Side-chain changes in a minibinder against an alpha/beta hydrolase fold-3 protein

A leucine in the target's last helix lay beneath a cluster of binder side chains in the starting model. The target was an alpha/beta hydrolase fold-3 domain-containing protein from leotiomyceta, possibly a single domain of it, and the binder had 63 residues. All structures and outcomes described here were computed, and remain plausible but untested predictions.

Target sequence: MTESTRYIGHVHPSASLQAGLIIAGTSAGGSIANAVVYLNRDLGCPVKVTGQLLSVAPLLPISVVPEQYKKDYVSHEQNRDVAIPSPKMGQLFIDAYTPDSNSPLFACAVHPSGHAEIPPTYLQACGLDPLRDETFIYERILREENGIATRVDLYPGLPHHFWEFFPQLRKHVEKRTDDTVKGIQWLLKNDQA

Starting binder: DDDDDDDMKIKIEKVEYDDITLNDEEIEVAFVRFKNNGKPRRILMFGGPGFDKDALDRLKKSN

Predicted structure:
């Protein structure tokens, strides 16, 4: 019993465990990052999570959108025909909507235990992304309903994950990269430790 | 007037890249250790297709 706990102690030097951790993710990785944040909170892990960065992440499947937000959940229909490289995008949407739907980690935006202790959160959304409104709704849930500090960067007129699939859009890609650096800096300034 | 220049200094100490399998998916991961104004900090980044290496490269160069 205590041998497993001591092993964890050897892997996590005490300074590292308290050093503060930003959990970040892009696209499908954003869904994973979001789930890890709630899991860390709910399991009482000793790692101090001080920030969350979610870039164009699947966050709120249509099947669980709260009634009060249904009028704001239009980007999947608006942007259904936007040309995005199909194999990667198809896999990201399948991953967002087909994992274990009975788990509370399926849609942390409507997690049954709420959002207490969720850290400051930096989000990025693309205007032509089917996933756009999920970012806005989650941001409102965090900021307006739960008083959690948030920052959002929007890329109007640009498709999902455009910096990966359209690198020729150099000005937009450079701005997004610069914004990501500034978003990380913002999370560090909002560290509540 | 120069006293404010140290407010957001970030010094990247190590970036480690790995791949993990989660629910039969291969996910790229980056584990970043850095100091912010002398204090140790970490980022754990989960990517999918199009993992965000450009932001990490920008952070390494900005120091």
């Amino acid at each position: 019993m205590t041998e497993s706990t001591r092993y964890i102690g050897h892997v996590h030097p005490s300074a590292s465990l308290q050093a503060g951790l930003i959990i970040a993710g892009t696209s499908a990785g954003g869904s994973i990052a979001n789930a890890v944040v709630y899991l860390n909170r709910d399991l009482g892990c000793p790692v101090k999570v001080t920030g969350q960065l979610l870039s164009v992440a699947p966050l709120l499947p249509i099947s669980v959108v709260p009634e009060q937000y249904k009028k704001d959940y239009v980007s999947h229909e608006q942007n259904r025909d936007v040309a995005i490289p199909s194999p990667k995008m198809g896999q990201l949407f399948i991953d967002a909507y087909t994992p274990d739907s009975n788990s509370p980690l399926f849609a942390c935006a409507v997690h049954p235990s709420g959002h207490a202790e969720i850290p400051p959160t930096y989000l990025q959304a693309c205007g032509l992304d089917p996933l756009r409104d999920e970012t806005f709704i989650y941001e409102r849930i965090l900021r307006e309903e739960n008083g959690i500090a948030t920052r959002v960067d929007l890329y109007p007129g640009l498709p999902h994950h455009f910096w990966e699939f359209f690198p020729q859009l150099r000005k937009h890609v450079e701005k997004r990269t610069d914004d990501t650096v500034k978003g990380i800096q913002w999370l560090l300034k909002n560290d509540q430790a | 007037d120069d006293d404010d220049d140290d407010d957001m200094k970030i010094k990247i100490e190590k970036v480690e890249y790995d791949d993990i399998t989660l629910n039969d998916e291969e996910i790229e991961v980056a584990f970043v250790r850095f100091k912010n104004n002398g204090k140790p900090r970490r980022i754990l980044m989960f990517g999918g297709p199009g993992f965000d290496k450009d932001a990490l490269d920008r952070l390494k160069k900005s120091n």

That leucine was L188. Nearby, the binder's third strand paired with the target backbone from G20 to T26. Each step made one mutation in the running best, initially the starting binder.

1. The first mutation was F to E at position 34, in the binder's second strand, where the ring rested on target L188. My guess from the model was that it greatly weakened binding. No reliable placement emerged, probably because a carboxylate could not replace a ring against a nonpolar surface. F34 stayed.

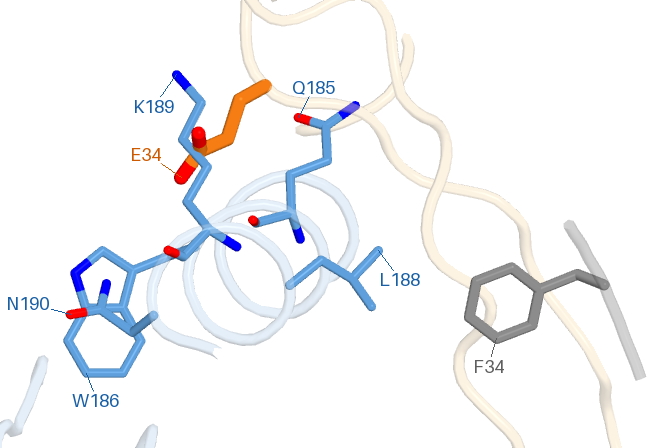
F to E at position 34, overlaid on the earlier pose near L188, with the old side chain gray, the new one orange and target residues blue. The close-ups each come from a single predicted structure, whose polar contacts are dashed; only those that persist from model to model count as bonds in the text.

2. In the same strand, E25 lay against the like-charged target D95 and underwent E to K at position 25. With this mutation, engagement with the target would likely be preserved. The lysine only grazed D95, so the original repulsion may have mattered little. E25 was retained.

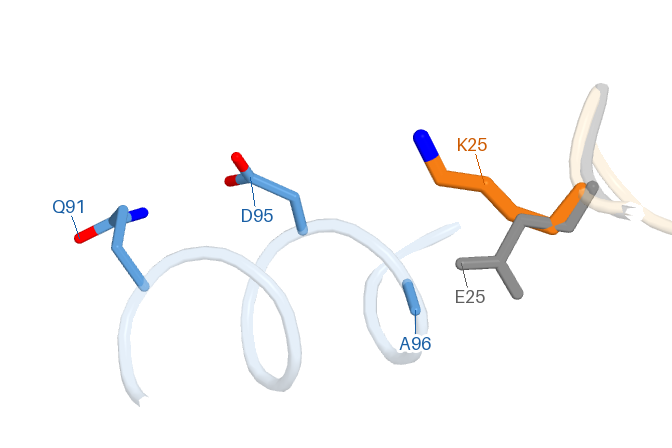
E to K at position 25, with target Q91, D95 and A96.

3. R to A at position 41 removed a third-strand side chain that touched target L188, hydrogen-bonded to the A19 backbone and formed a salt bridge with D191. The variant was predicted to bind about as tightly as the running best. Alanine touched only G20, suggesting that the arginine's contacts were dispensable. The mutation was not kept.

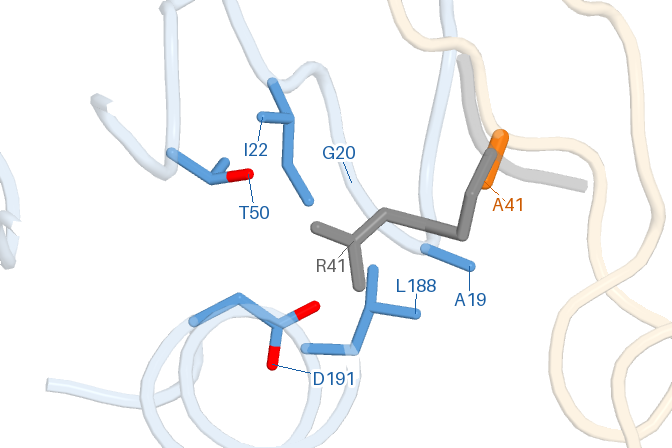
R to A at position 41, with target A19, G20, L188 and D191.

4. Further along that strand, I43 contacted target I22 and I184. The variant with I to L at position 43 was compared with the running best, and its predicted binding was judged better. Leucine kept I22 but lost I184, while binder R41 gained a hydrogen bond to the G20 backbone. The different branching may have suited the strand pairing, although the contacts did not clearly explain the gain. This became the running best.

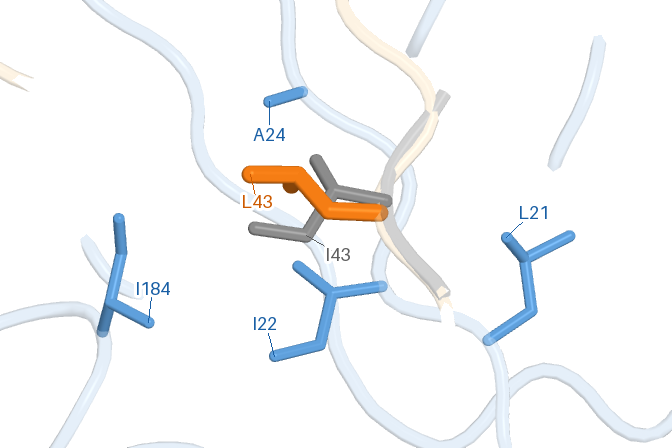
I to L at position 43, with target I22, A24 and I184.

5. P to F at position 40 replaced a third-strand proline that brushed target A19 and G20. Modelled binding of the mutant was diminished. The ring made no closer contact, and binder R41 lost its bond to G20. Proline's rigidity may have helped shape this stretch, and it was retained.

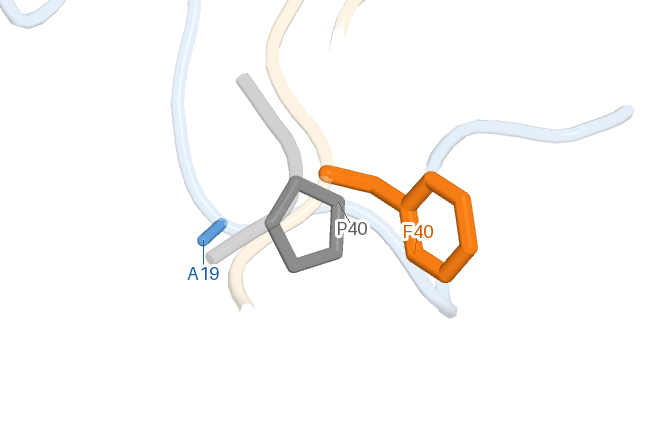
P to F at position 40, with target A19.

6. D6, in the binder's first helix, had no persistent target contact. Following D to N at position 6, the computed complex was about equally stable. Asparagine found no partner either, so the charge seemed unimportant. D6 stayed.

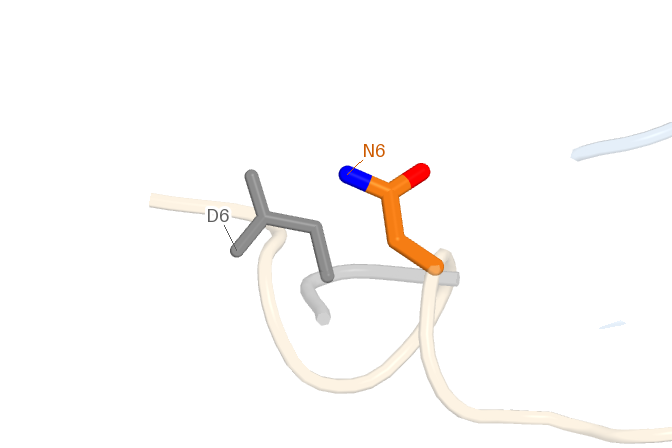
D to N at position 6, with no target residue close enough to draw.

7. A to E at position 55 altered a residue of the binder's second helix that sat against target T180. I expected from the model that this weakened binding. Glutamate formed a salt bridge with R176, but the pose shifted, and binder R58 lost V181 while R41 lost its bond to G20. The long, charged side chain probably fitted poorly between the helices. Alanine was kept.

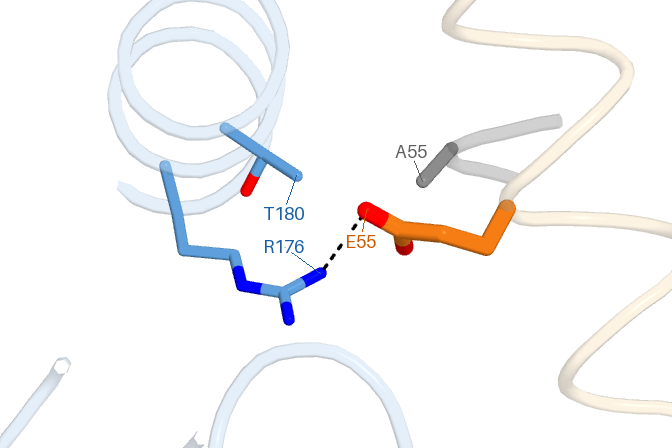
A to E at position 55, with the old binder overlaid on the new pose beside target R176 and T180.

8. Third-strand R42 touched target A19 and L21 and paired through its backbone with G20 and I22. If the binder took on R to E at position 42, its engagement would likely be maintained. Glutamate kept those contacts and added A15 and S16, hydrogen-bonding to the latter's backbone. Main-chain pairing probably mattered more than charge here. The mutation was not adopted.

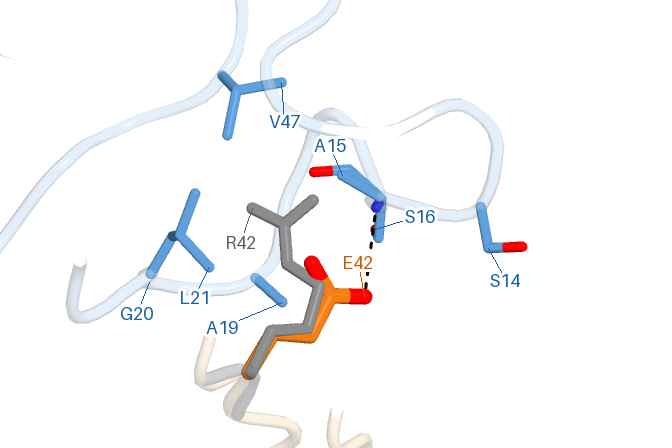
R to E at position 42, with target A15, S16, A19, G20 and L21.

9. L to M at position 59 changed a second-helix residue resting on target V181. The resulting complex was predicted to be about as tight as the running best. Methionine reached I184 as well, but either nonpolar side chain appeared adequate. L59 remained.

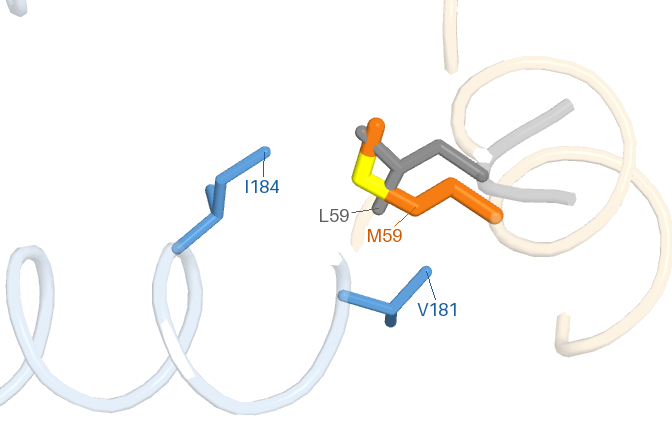
L to M at position 59, with target V181 and I184.

10. E to H at position 16 concerned a first-strand residue without a lasting target partner. Against the running best, computed binding was judged roughly equivalent. Histidine skimmed target Y7, presumably too lightly to help, and binder M8 lost L188. E16 was left in place.

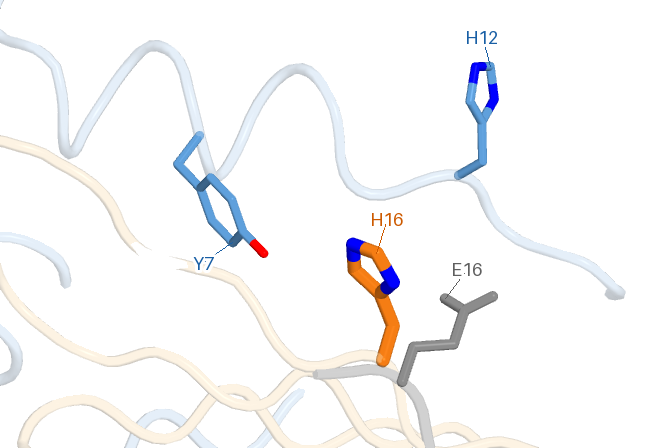
E to H at position 16, with target Y7 and H12.

11. In the same strand, D19 made glancing contact with target H10 before D to Q at position 19. The mutant's predicted binding was preserved. Glutamine had no regular contact, suggesting a peripheral position, and was not carried forward.

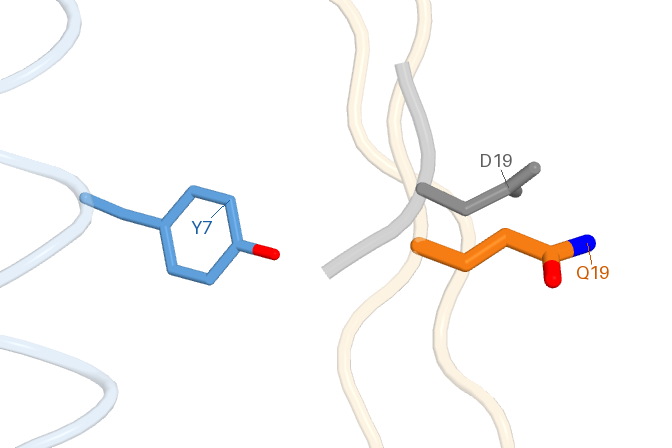
D to Q at position 19, with target Y7.

12. First-helix D7 had no consistent contact with the target. Following D to K at position 7, the modelled complex was similarly stable. Lysine also lacked a partner, which probably made the charge reversal harmless. Binder R41 lost its bond to G20 without evident cost. D7 was kept.

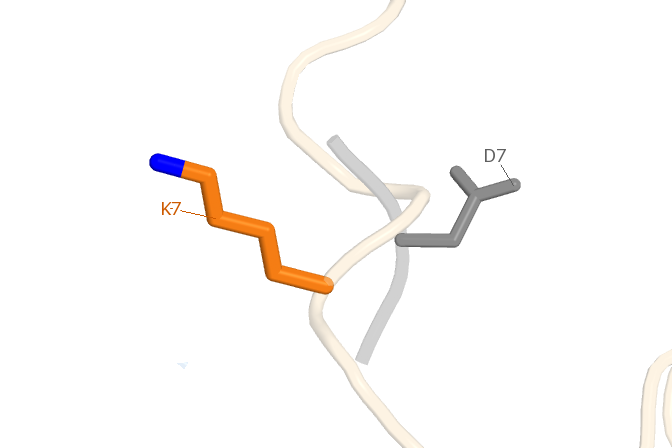
D to K at position 7, with the old binder overlaid on the new pose and no target residue near enough to draw.

13. L to A at position 44 shortened a third-strand residue that touched target V11 and paired with the backbone of I22 and A24. My reading of the prediction was that binding hardly changed. Alanine lost V11 and binder F46 lost V36, but the pairing survived, again pointing to the main chain. L44 stayed.

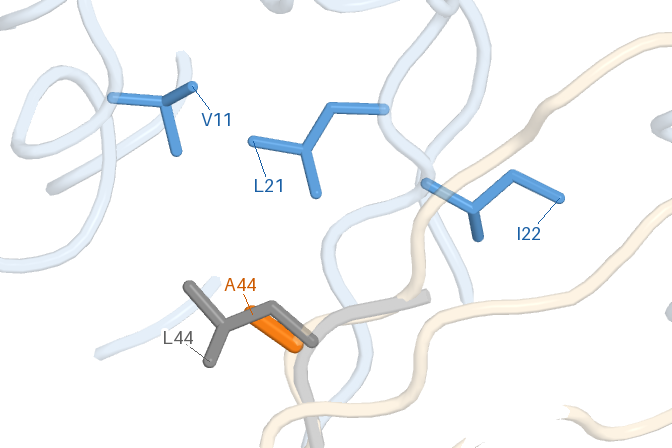
L to A at position 44, with target V11, L21 and I22.

14. D5, in the first helix, had no stable target contact. With D to L at position 5, engagement would likely be enhanced. Leucine settled against target K182, Q185, W186 and K189, while binder D2 and D4 gained salt bridges with R151 and K189, respectively. Nonpolar contact with the tryptophan and the neighbouring aliphatic stems probably anchored the helix. This became the running best, although R41 lost its bond to G20.

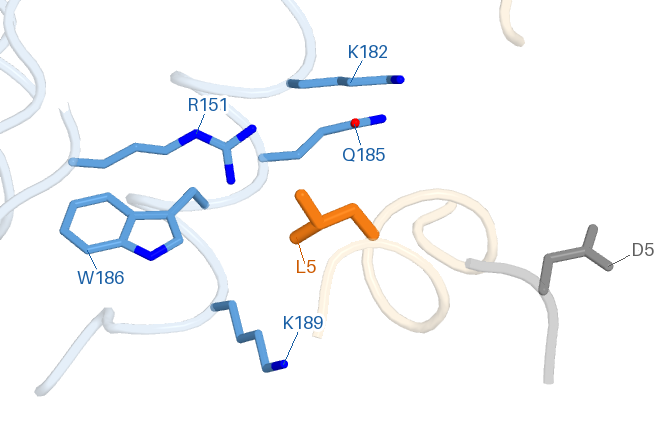
D to L at position 5, with the old binder overlaid on the new pose beside target R151, K182, Q185, W186 and K189.

15. A to T at position 55 changed the alanine lying against target T180. The complex was predicted to hold about as tightly as the running best. Threonine kept that contact, suggesting room for a small neutral side chain where glutamate had fared worse. Alanine was retained.

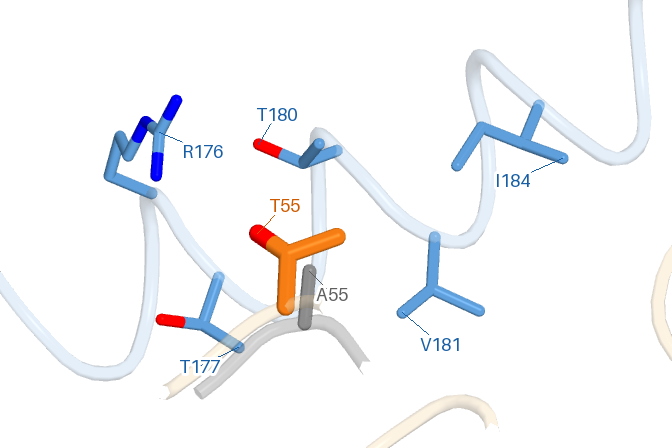
A to T at position 55, with target T177, T180, V181 and I184.

16. Second-strand N36 lay on target L188. The variant with N to D at position 36 was compared with the running best, and its modelled binding was judged worse. Aspartate still touched L188, but binder M8 lost K189, D18 lost Y7 and R41 lost G20. Since the two side chains have similar shapes, charge beside the leucine was the likely cause. N36 remained.

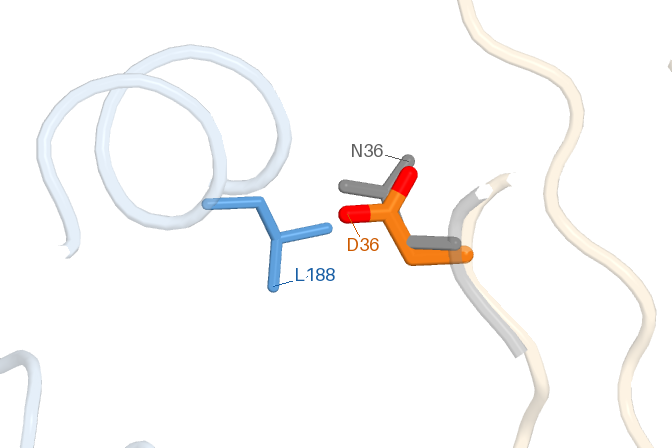
N to D at position 36, with target L188.

17. Second-helix R58 formed salt bridges with target E174 and D178 and touched T177 and V181. In the mutant with R to K at position 58, predicted binding was preserved. Lysine reproduced all these contacts, so either long, positive side chain seemed suitable. R58 stayed.

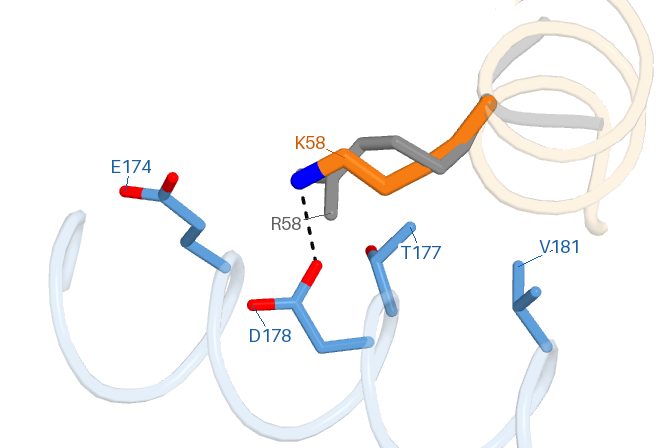
R to K at position 58, with target E174, T177, D178 and V181.

The best design overall carried I to L at position 43 and D to L at position 5. It was predicted to bind better than the start, with a confidently modelled interface.

Final binder: DDDDLDDMKIKIEKVEYDDITLNDEEIEVAFVRFKNNGKPRRLLMFGGPGFDKDALDRLKKSN

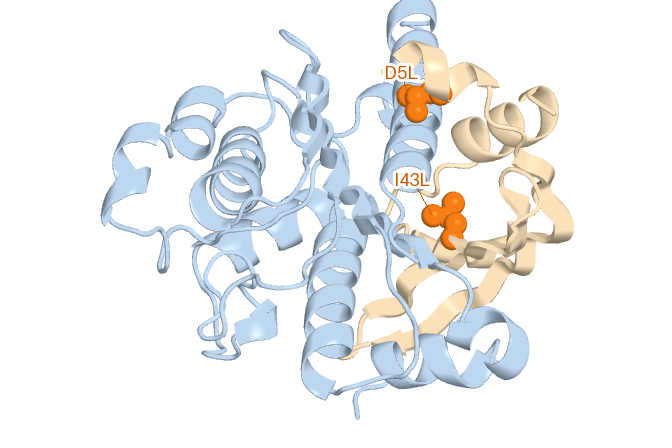
The final complex, with the target pale blue, the binder pale orange and the side chains changed from the start as orange spheres.

The predictions favored nonpolar coverage of the target's last helix, with binder F34 and a neutral residue at 36 against L188, and leucine at 5 beside W186. Along the paired strand they favored proline over phenylalanine at 40 and leucine over isoleucine at 43, whereas the side chains at 41, 42 and 44 were tolerant. Binder F46, lying against target I23, I32 and A33, looked central but was never varied.

In the binder's second helix, the models suggested a small neutral residue at 55 against target T180, a positive one at 58 facing E174 and D178, and a nonpolar one at 59 against V181. Negative charge at binder positions 34, 36 and 55 was the clearest thing to avoid, even where it made a new salt bridge.